# Side-chain swaps in an antibody Fv against bacterial ribosomal protein bL21

The target, large ribosomal subunit protein bL21: MEKKAVIKTGGKQYLVEPGALLTIEKLDGSETMEEGGSISFDEVLMVLDGDEPKVGTPTVEGASVSATFLGNGRNKKVETLKYKSKSNYQKRYGHKQPHSKVRIEAIK

The starting Fv: VH: QITLKESGPTLVKPTQTLTLTCTFSGFSLATSKGGSSWIRQPPGKALEWLALILADGRGFNNPSLKSRLTVTKDTSKNQVVLTMTNMDPVDTATYYCAREGYRYHLAYWGQGTLVTVSS VL: DIQMTQSPSSLSTSVGDRVTITCRASQGIDDYLAWYQQKPGKAPKLLIYEADSLQSGVASRFSGSGSGTDFTFTISSLQPEDVATYFCQQTQLTPWTFGQGTKLEIK

Here is the predicted structure of the unmutated complex.
């Protein structure tokens, strides 16, 4: 029986469960957060625990998800097609987007 | 240079409790980020993850062995300790400790210790 | 649990050949996949992390690609010292799970 939740953070929703490593939108203020520090996600939209899911209106009252902050970084590179006008060549580039990594600890 | 060394008994009888110690050198568990993990490998078989203990002492155990496993951290000794109860001959394996690197992958491994469970 | 299925289980090829090993996850794991090399009697050595990132100190002939459920490990030009067993591992969700391994030999 794996307890799961849907959290909302950074304008996006994520399905989470304890023990999961998750890449999310960069957390506000995370530049000053210590790696290994505790985080709580309080916007919980749904809790899936056994046969009766709890659905928020919009959030599930009293629910939270604890996690460990693992640091900031960027998502995997996204290939983009670029043209350089003088050389007439095509070039694939990666680009980065800000993100935070967390490890989900518990769904309360 | 980070090194890990497993220590403990190499022969254990069925039903006994196994205690293995992983000693870290080249960094401090008290101040380092990342988790430490125990993994085992039966002779000629695939690796099996046993447990992960985080820098702050929180941890995750493999559910298939959950009630048998305890992992603790002793930062004053720079050690992580695995305790596994009710050993059985099927638990015969090489036991490794390992540690997460920069991007939370297992970058550092001990040499491993073979534990044989037999009468 | 997330099952990791490797293919092939063994491979015999010549020095200089391109080697390709695949790994499939039973559910999406984003890019949370690592590749290891293990020689007899030794601990696994990490080669690739986050599906396609080369570990420090690892030769550039090793590479990885993929995301989601399908992943590929490549040795661009096989060298004699590459004889080993290779494993994938998912790190997205505990229990962490490993592929059954691919034994690589030189014929």
């Amino acid at each position: 029986m794996e307890k799961k939740a849907v959290i909302k953070t950074g304008g996006k929703q994520y399905l989470v469960e304890p023990g999961a490593l998750l890449t999310i939108e960069k957390l506000d203020g995370s530049e000053t957060m210590e790696e290994g520090g505790s985080i709580s996600f309080d916007e919980v939209l749904m809790v899936l625990d056994g046969d009766e899911p709890k659905v928020g209106t919009p959030t599930v009252e009293g629910a939270s998800v604890s996690a460990t902050f693992l640091g900031n970084g960027r998502n995997k590179k996204v290939e983009t097609l670029k043209y350089k006008s003088k050389s007439n060549y095509q070039k694939r580039y990666g680009h980065k987007q800000p993100h935070s990594k967390v490890r989900i600890e518990a769904i309360k | 240079q980070i090194t890990l060394k497993e220590s403990g008994p190499t022969l254990v009888k069925p039903t006994q409790t196994l205690t293995l110690t992983c000693t870290f050198s080249g960094f401090s568990l008290a101040t380092s980020k990342g988790g430490s993990s125990w993994i085992r490998q039966p002779p000629g078989k695939a690796l099996e993850w046993l447990a992960l203990i985080l820098a702050d002492g929180r941890g995750f155990n493999n559910p298939s062995l959950k009630s048998r496993l305890t992992v603790t951290k002793d930062t004053s000794k720079n050690q992580v300790v695995l305790t596994m109860t009710n050993m059985d001959p099927v638990d015969t394996a090489t036991y490794y400790c390992a540690r997460e690197g920069y991007r939370y992958h297992l970058a550092y491994w001990g040499q491993g210790t073979l534990v044989t469970v037999s009468s | 649990d997330i099952q990791m299925t490797q293919s092939p289980s063994s491979l015999s090829t010549s020095v200089g050949d391109r080697v390709t090993i695949t790994c499939r996850a039973s559910q999406g794991i984003d890019d949370y996949l690592a590749w290891y090399q293990q020689k007899p009697g030794k601990a696994p050595k990490l080669l690739i992390y986050e599906a396609d990132s080369l570990q420090s100190g690892v030769a550039s002939r090793f590479s990885g690609s993929g995301s989601g459920t399908d992943f590929t490990f490549t040795i661009s030009s096989l060298q004699p010292e590459d004889v080993a067993t290779y494993f994938c591992q998912q790190t997205q969700l505990t229990p962490w799970t490993f592929g059954q391994g691919t034994k690589l030999e030189i014929k």

The site spans target strands around Leu21, Leu70, Lys101, Arg103 and Glu105, plus loop residues including Glu17, Pro18 and Lys76. Binder residues carry H: (heavy) or L: (light), target residues have no prefix, and numbering is sequential along each chain. All structures and binding outcomes are computed, not measured.

## L:Q92W

L:Gln92 in CDR-L3 shares a backbone-to-backbone hydrogen bond with Leu21. What happens to binding with tryptophan here?

Predicted binding gets much weaker, and no reliable pose emerges. The bulky ring may keep the backbones from pairing.

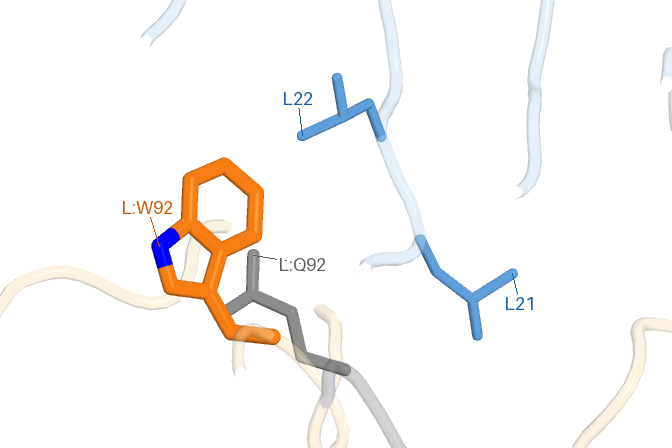
L:Q92W beside Leu21 and Leu22, with the old side chain gray, the new one orange and target residues blue. Here and below, any dashes link polar atoms that lie close in one sampled model; the text follows the consensus of the predictions, so the two can differ.

## L:Y32L

L:Tyr32 in CDR-L1 rests against Leu21 and Lys101 and hydrogen-bonds to Thr23. Would leucine be worth keeping?

No, predicted binding declines sharply. The Fv cannot be placed with confidence, perhaps because a branched side chain cannot replace the ring's flat packing face.

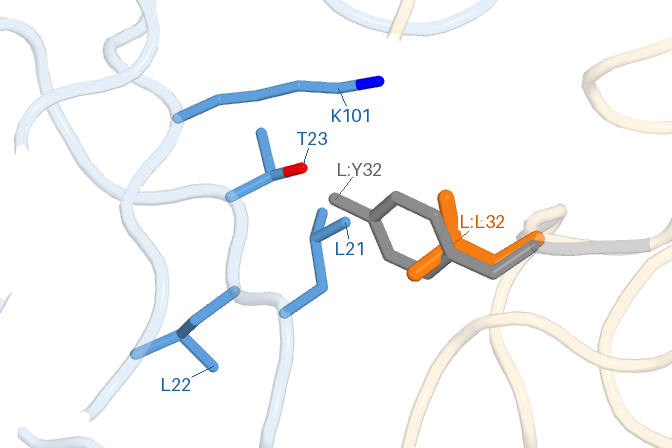
L:Y32L overlaid on the earlier pose, with Leu21, Leu22, Thr23 and Lys101.

## H:R58L

H:Arg58 in CDR-H2 lies against Glu105 and forms a salt bridge with it. Does the leucine variant gain or lose affinity?

It gains a great deal of predicted affinity and becomes the running best. Leucine still packs against Glu105, without the salt bridge. An exposed ion pair may repay little of the cost of immobilizing arginine, though the contacts alone do not explain so large a gain.

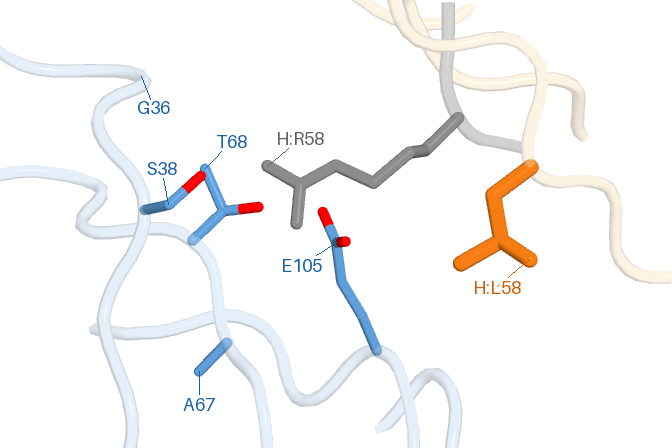
H:R58L with Gly36, Ser38, Thr68 and Glu105.

## L:T91Q

L:Thr91 in CDR-L3 only grazes Leu21. How would binding shift with glutamine?

It is predicted to stay about level, so threonine remains. Glutamine brushes Leu21 and Arg103, apparently too lightly to matter.

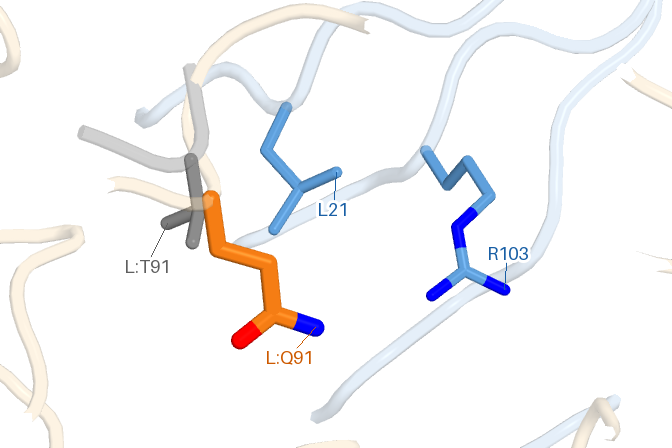
L:T91Q with Leu21 and Arg103.

## L:Y32F

In the running best, L:Tyr32 packs against Leu21, Leu22 and Lys101 and hydrogen-bonds to Leu22 and Thr23. Is removing its hydroxyl bad news for binding?

No, the prediction is good news, and the swap is carried forward. Phenylalanine keeps the packing without the hydrogen bonds, while L:Asp31 and L:Asp52 settle against Lys76. The ring seems to do the work, and the hydroxyl's bonds may not offset its loss of water.

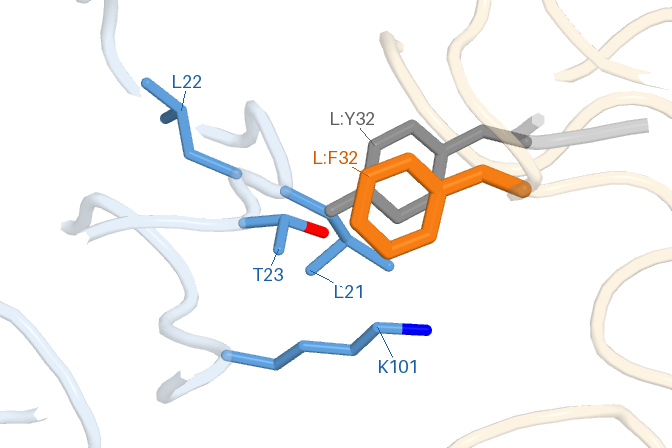
L:Y32F with Leu21, Leu22, Thr23 and Lys101.

## L:T91E

L:Thr91 still makes only glancing contact with Leu21. Does a glutamate variant hold the target more tightly?

Seemingly not; its modelled grip loosens greatly, leaving no dependable pose. Since similarly sized glutamine is tolerated, the likely problem is a negative charge in a sheltered spot.

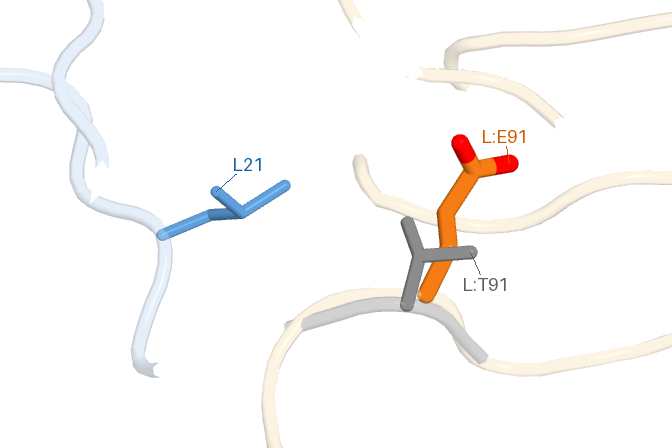
L:T91E overlaid on the earlier pose, beside Leu21.

## L:F32W

L:Phe32 sits against Leu21, Leu22 and Lys101. What happens if we go with tryptophan?

Predicted binding gets far weaker. Tryptophan keeps those partners and adds a hydrogen bond to Leu21's backbone, but L:Asp30 loses its bond to Thr23, and L:Asp52 loses its packing and salt bridge with Lys76. The larger ring probably fits at its neighbors' expense.

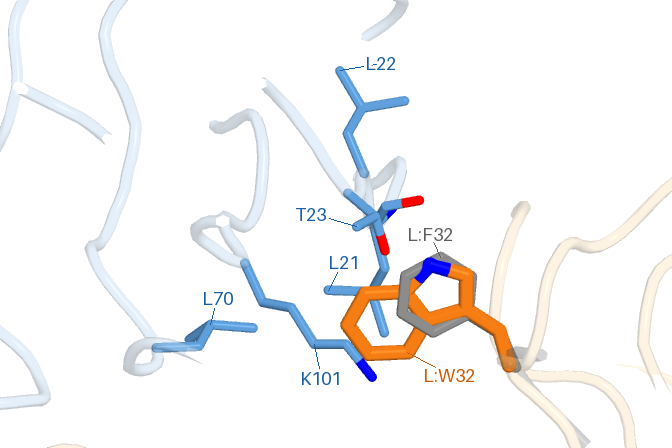
L:F32W with Leu21, Leu22, Thr23, Leu70 and Lys101.

## H:D56T

H:Asp56 in CDR-H2 lies near Glu105, another negative charge. Would threonine be worth adopting?

Not especially; predicted binding barely changes, and aspartate stays. Threonine removes the like-charge pairing and just reaches Glu105, while L:Asp31 stops packing against Lys76. The repulsion may cost little to begin with.

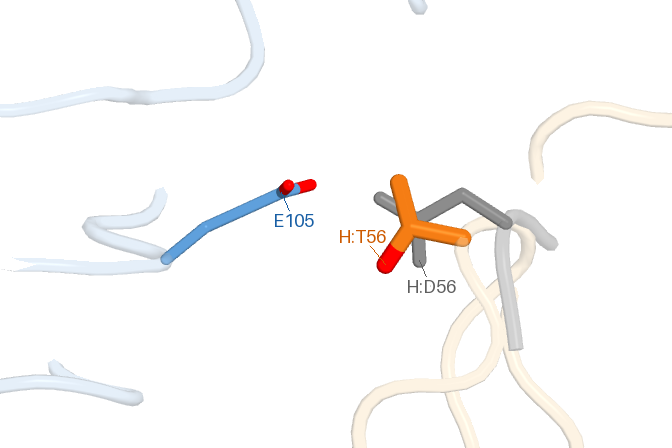
H:D56T beside Glu105.

## H:L54Y

H:Leu54 in CDR-H2 leans on Arg103 and Glu105. Does tyrosine gain or lose affinity against the running best?

It loses predicted affinity. Tyrosine packs against Arg103 alone. H:Tyr104 and L:Gln92 gain contacts with Leu21, but L:Asp31 and L:Asp52 lose their packing against Lys76, suggesting that the extra bulk nudges the interface into a poorer fit.

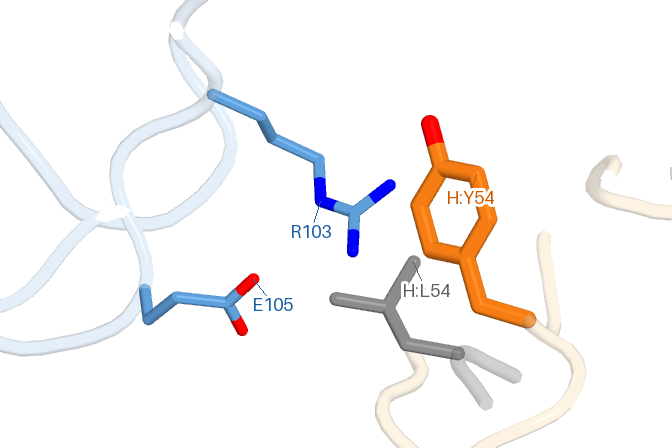
H:L54Y with Arg103 and Glu105.

## L:L93K

L:Leu93 in CDR-L3 touches Glu17 and Ala20. How would binding shift if the binder took on lysine?

It would hardly shift, by the prediction, so leucine stays. Lysine packs against Glu17 and forms a salt bridge with it, but the Ala20 contact goes, as does L:Asp31's packing against Lys76. Gain and losses appear to cancel.

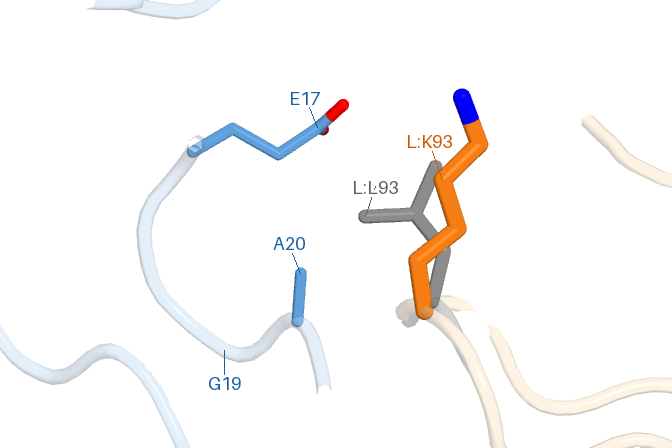
L:L93K with Glu17, Gly19 and Ala20.

## L:F32Q

L:Phe32 presents its ring to Leu21, Leu22 and Lys101. Is glutamine here bad news?

Yes, predicted binding weakens. The Fv adopts a different pose, with glutamine against Thr23. A flexible polar side chain presumably cannot anchor the original arrangement as the ring does.

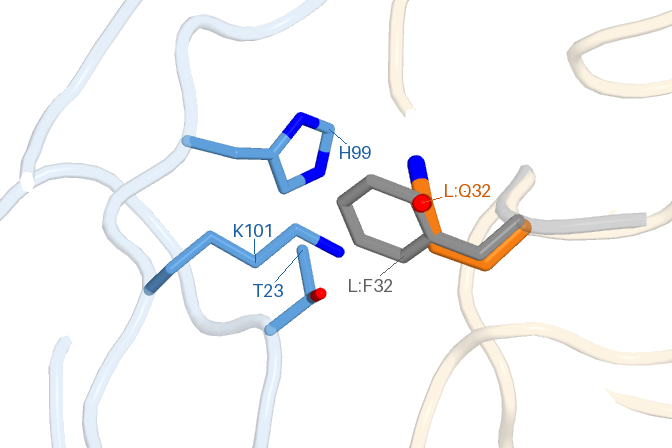
L:F32Q with Thr23, His99 and Lys101, the old binder overlaid on the variant's pose.

## H:K33T

H:Lys33 in CDR-H1 rests on Gly36. Does the threonine variant hold on more tightly?

Seemingly not; its computed grip stays similar, and lysine is retained. Threonine also meets Gly36, so neither length nor charge looks important here.

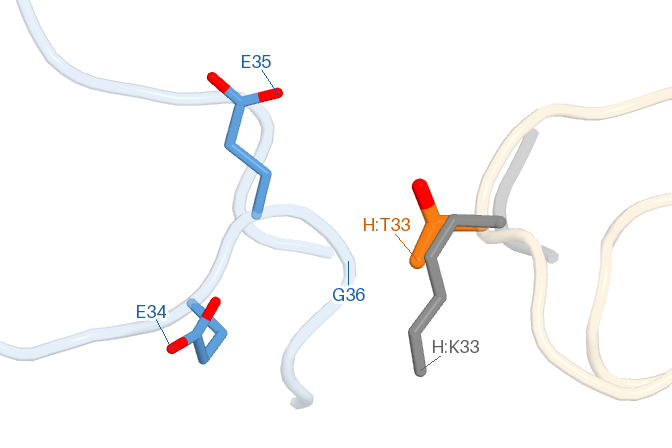
H:K33T with Glu34, Glu35 and Gly36.

## L:L93R

L:Leu93 lies across Glu17 and Ala20. What happens to binding with arginine?

Nothing much; the prediction is roughly unchanged, and the swap is set aside. Arginine packs against Glu17 without a salt bridge and leaves Ala20, while L:Asp31 loses its packing against Lys76. As with lysine, the aliphatic stem may stand in for leucine.

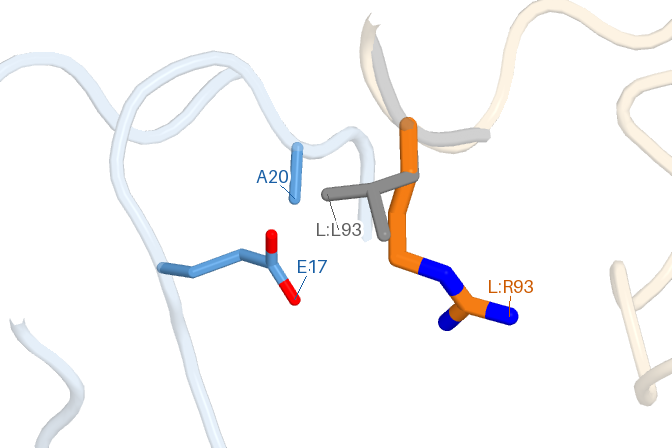
L:L93R with Glu17 and Ala20.

## H:F60L

H:Phe60 in CDR-H2 covers Pro18 and Gly19. Would leucine be worth keeping?

Yes, predicted binding improves, giving a new running best. Leucine touches only Pro18, but its neighbors rearrange: H:Leu54 trades Arg103 for Gly19, and H:Leu58 moves from Glu105 to Pro18. H:Arg103 gains a hydrogen bond to Leu70's backbone, while L:Asp30 loses its bond to Thr23. The smaller side chain may let the heavy chain seat more snugly.

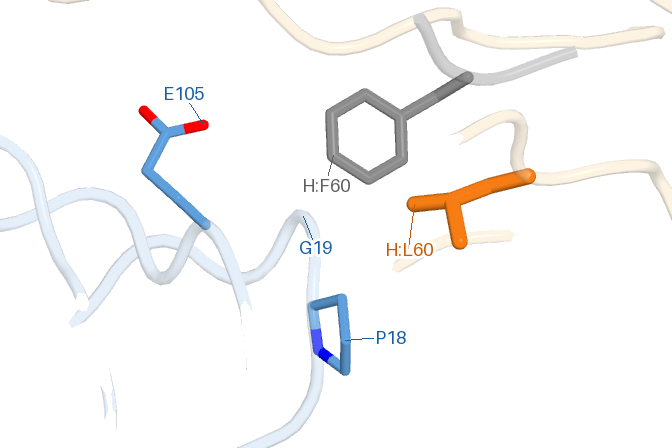
H:F60L with Pro18, Gly19 and Glu105.

## L:L93H

L:Leu93 still contacts Glu17 and Ala20. Does histidine gain or lose affinity?

It loses modelled affinity. Histidine hydrogen-bonds to Glu17 but gives up the packing. Elsewhere, new contacts such as H:Lys33 with Thr68 accompany losses such as H:Leu54 with Glu105 and H:Arg103 with Asn72. A rigid polar ring probably cannot mimic the aliphatic surface of leucine, lysine or arginine.

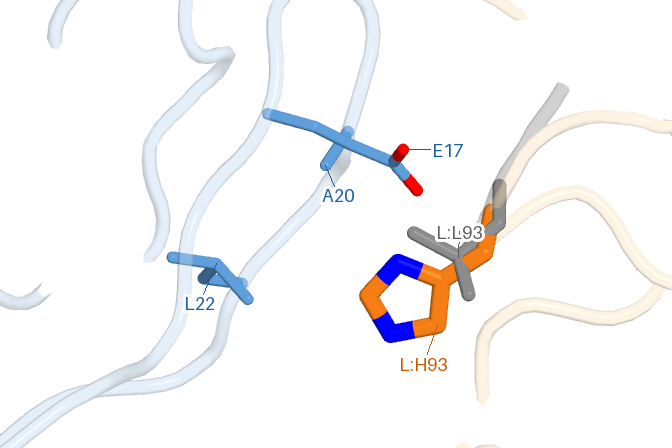
L:L93H with Glu17, Ala20 and Leu22.

## H:Y104E

H:Tyr104 in CDR-H3 presses against the target's Leu70 and Arg103. How would binding shift with glutamate?

It is predicted to weaken greatly. The pose changes, with glutamate hydrogen-bonding to His99 and forming a salt bridge as it packs against Lys101. These contacts apparently cannot replace a broad ring over Leu70.

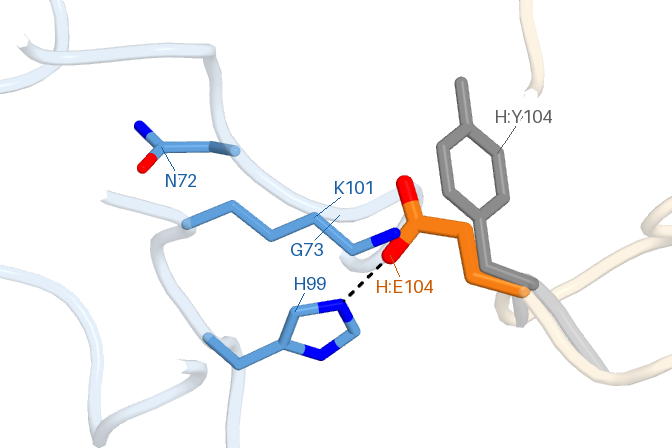
H:Y104E with Asn72, Gly73, His99 and Lys101, the old binder overlaid on the variant's pose.

## The design with H:R58L, H:F60L and L:Y32F

The best design overall, predicted to bind far better than the start: VH: QITLKESGPTLVKPTQTLTLTCTFSGFSLATSKGGSSWIRQPPGKALEWLALILADGLGLNNPSLKSRLTVTKDTSKNQVVLTMTNMDPVDTATYYCAREGYRYHLAYWGQGTLVTVSS VL: DIQMTQSPSSLSTSVGDRVTITCRASQGIDDFLAWYQQKPGKAPKLLIYEADSLQSGVASRFSGSGSGTDFTFTISSLQPEDVATYFCQQTQLTPWTFGQGTKLEIK

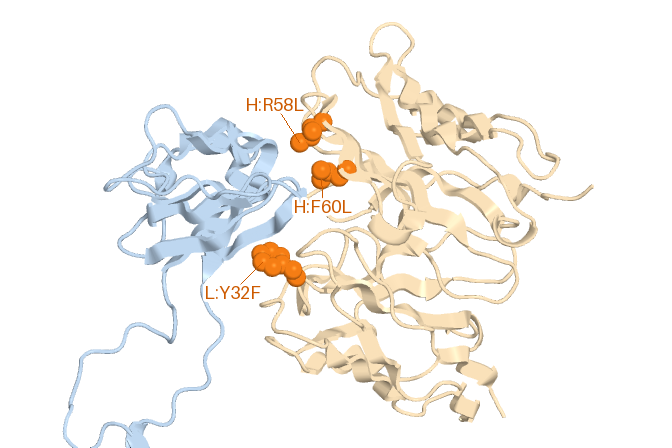
The final complex, with the target pale blue, the binder pale orange and side chains that differ from the start as orange spheres.

## What this target wants from a binder

The predictions favor a six-membered aromatic ring at L:32, preferably phenylalanine, against Leu21, Leu22 and Lys101, and they favor keeping H:Tyr104 over Leu70 and Arg103. In CDR-H2, leucines at H:54, H:58 and H:60 suit the surface formed by Pro18, Gly19 and Glu105 better than the larger residues compared with them. L:Gln92 supplies backbone pairing with Leu21, and L:93 appears to need an aliphatic stretch, with or without a positive tip.

Salt bridges to Lys76, Lys101 and Arg103 accompany this packing in the modelled complex, yet no swap that forms a new one improves the prediction. H:33 and H:56 tolerate threonine. The predictions argue against tryptophan at L:32 or L:92, leucine or glutamine at L:32, tyrosine at H:54, histidine at L:93, and glutamate at L:91 or H:104.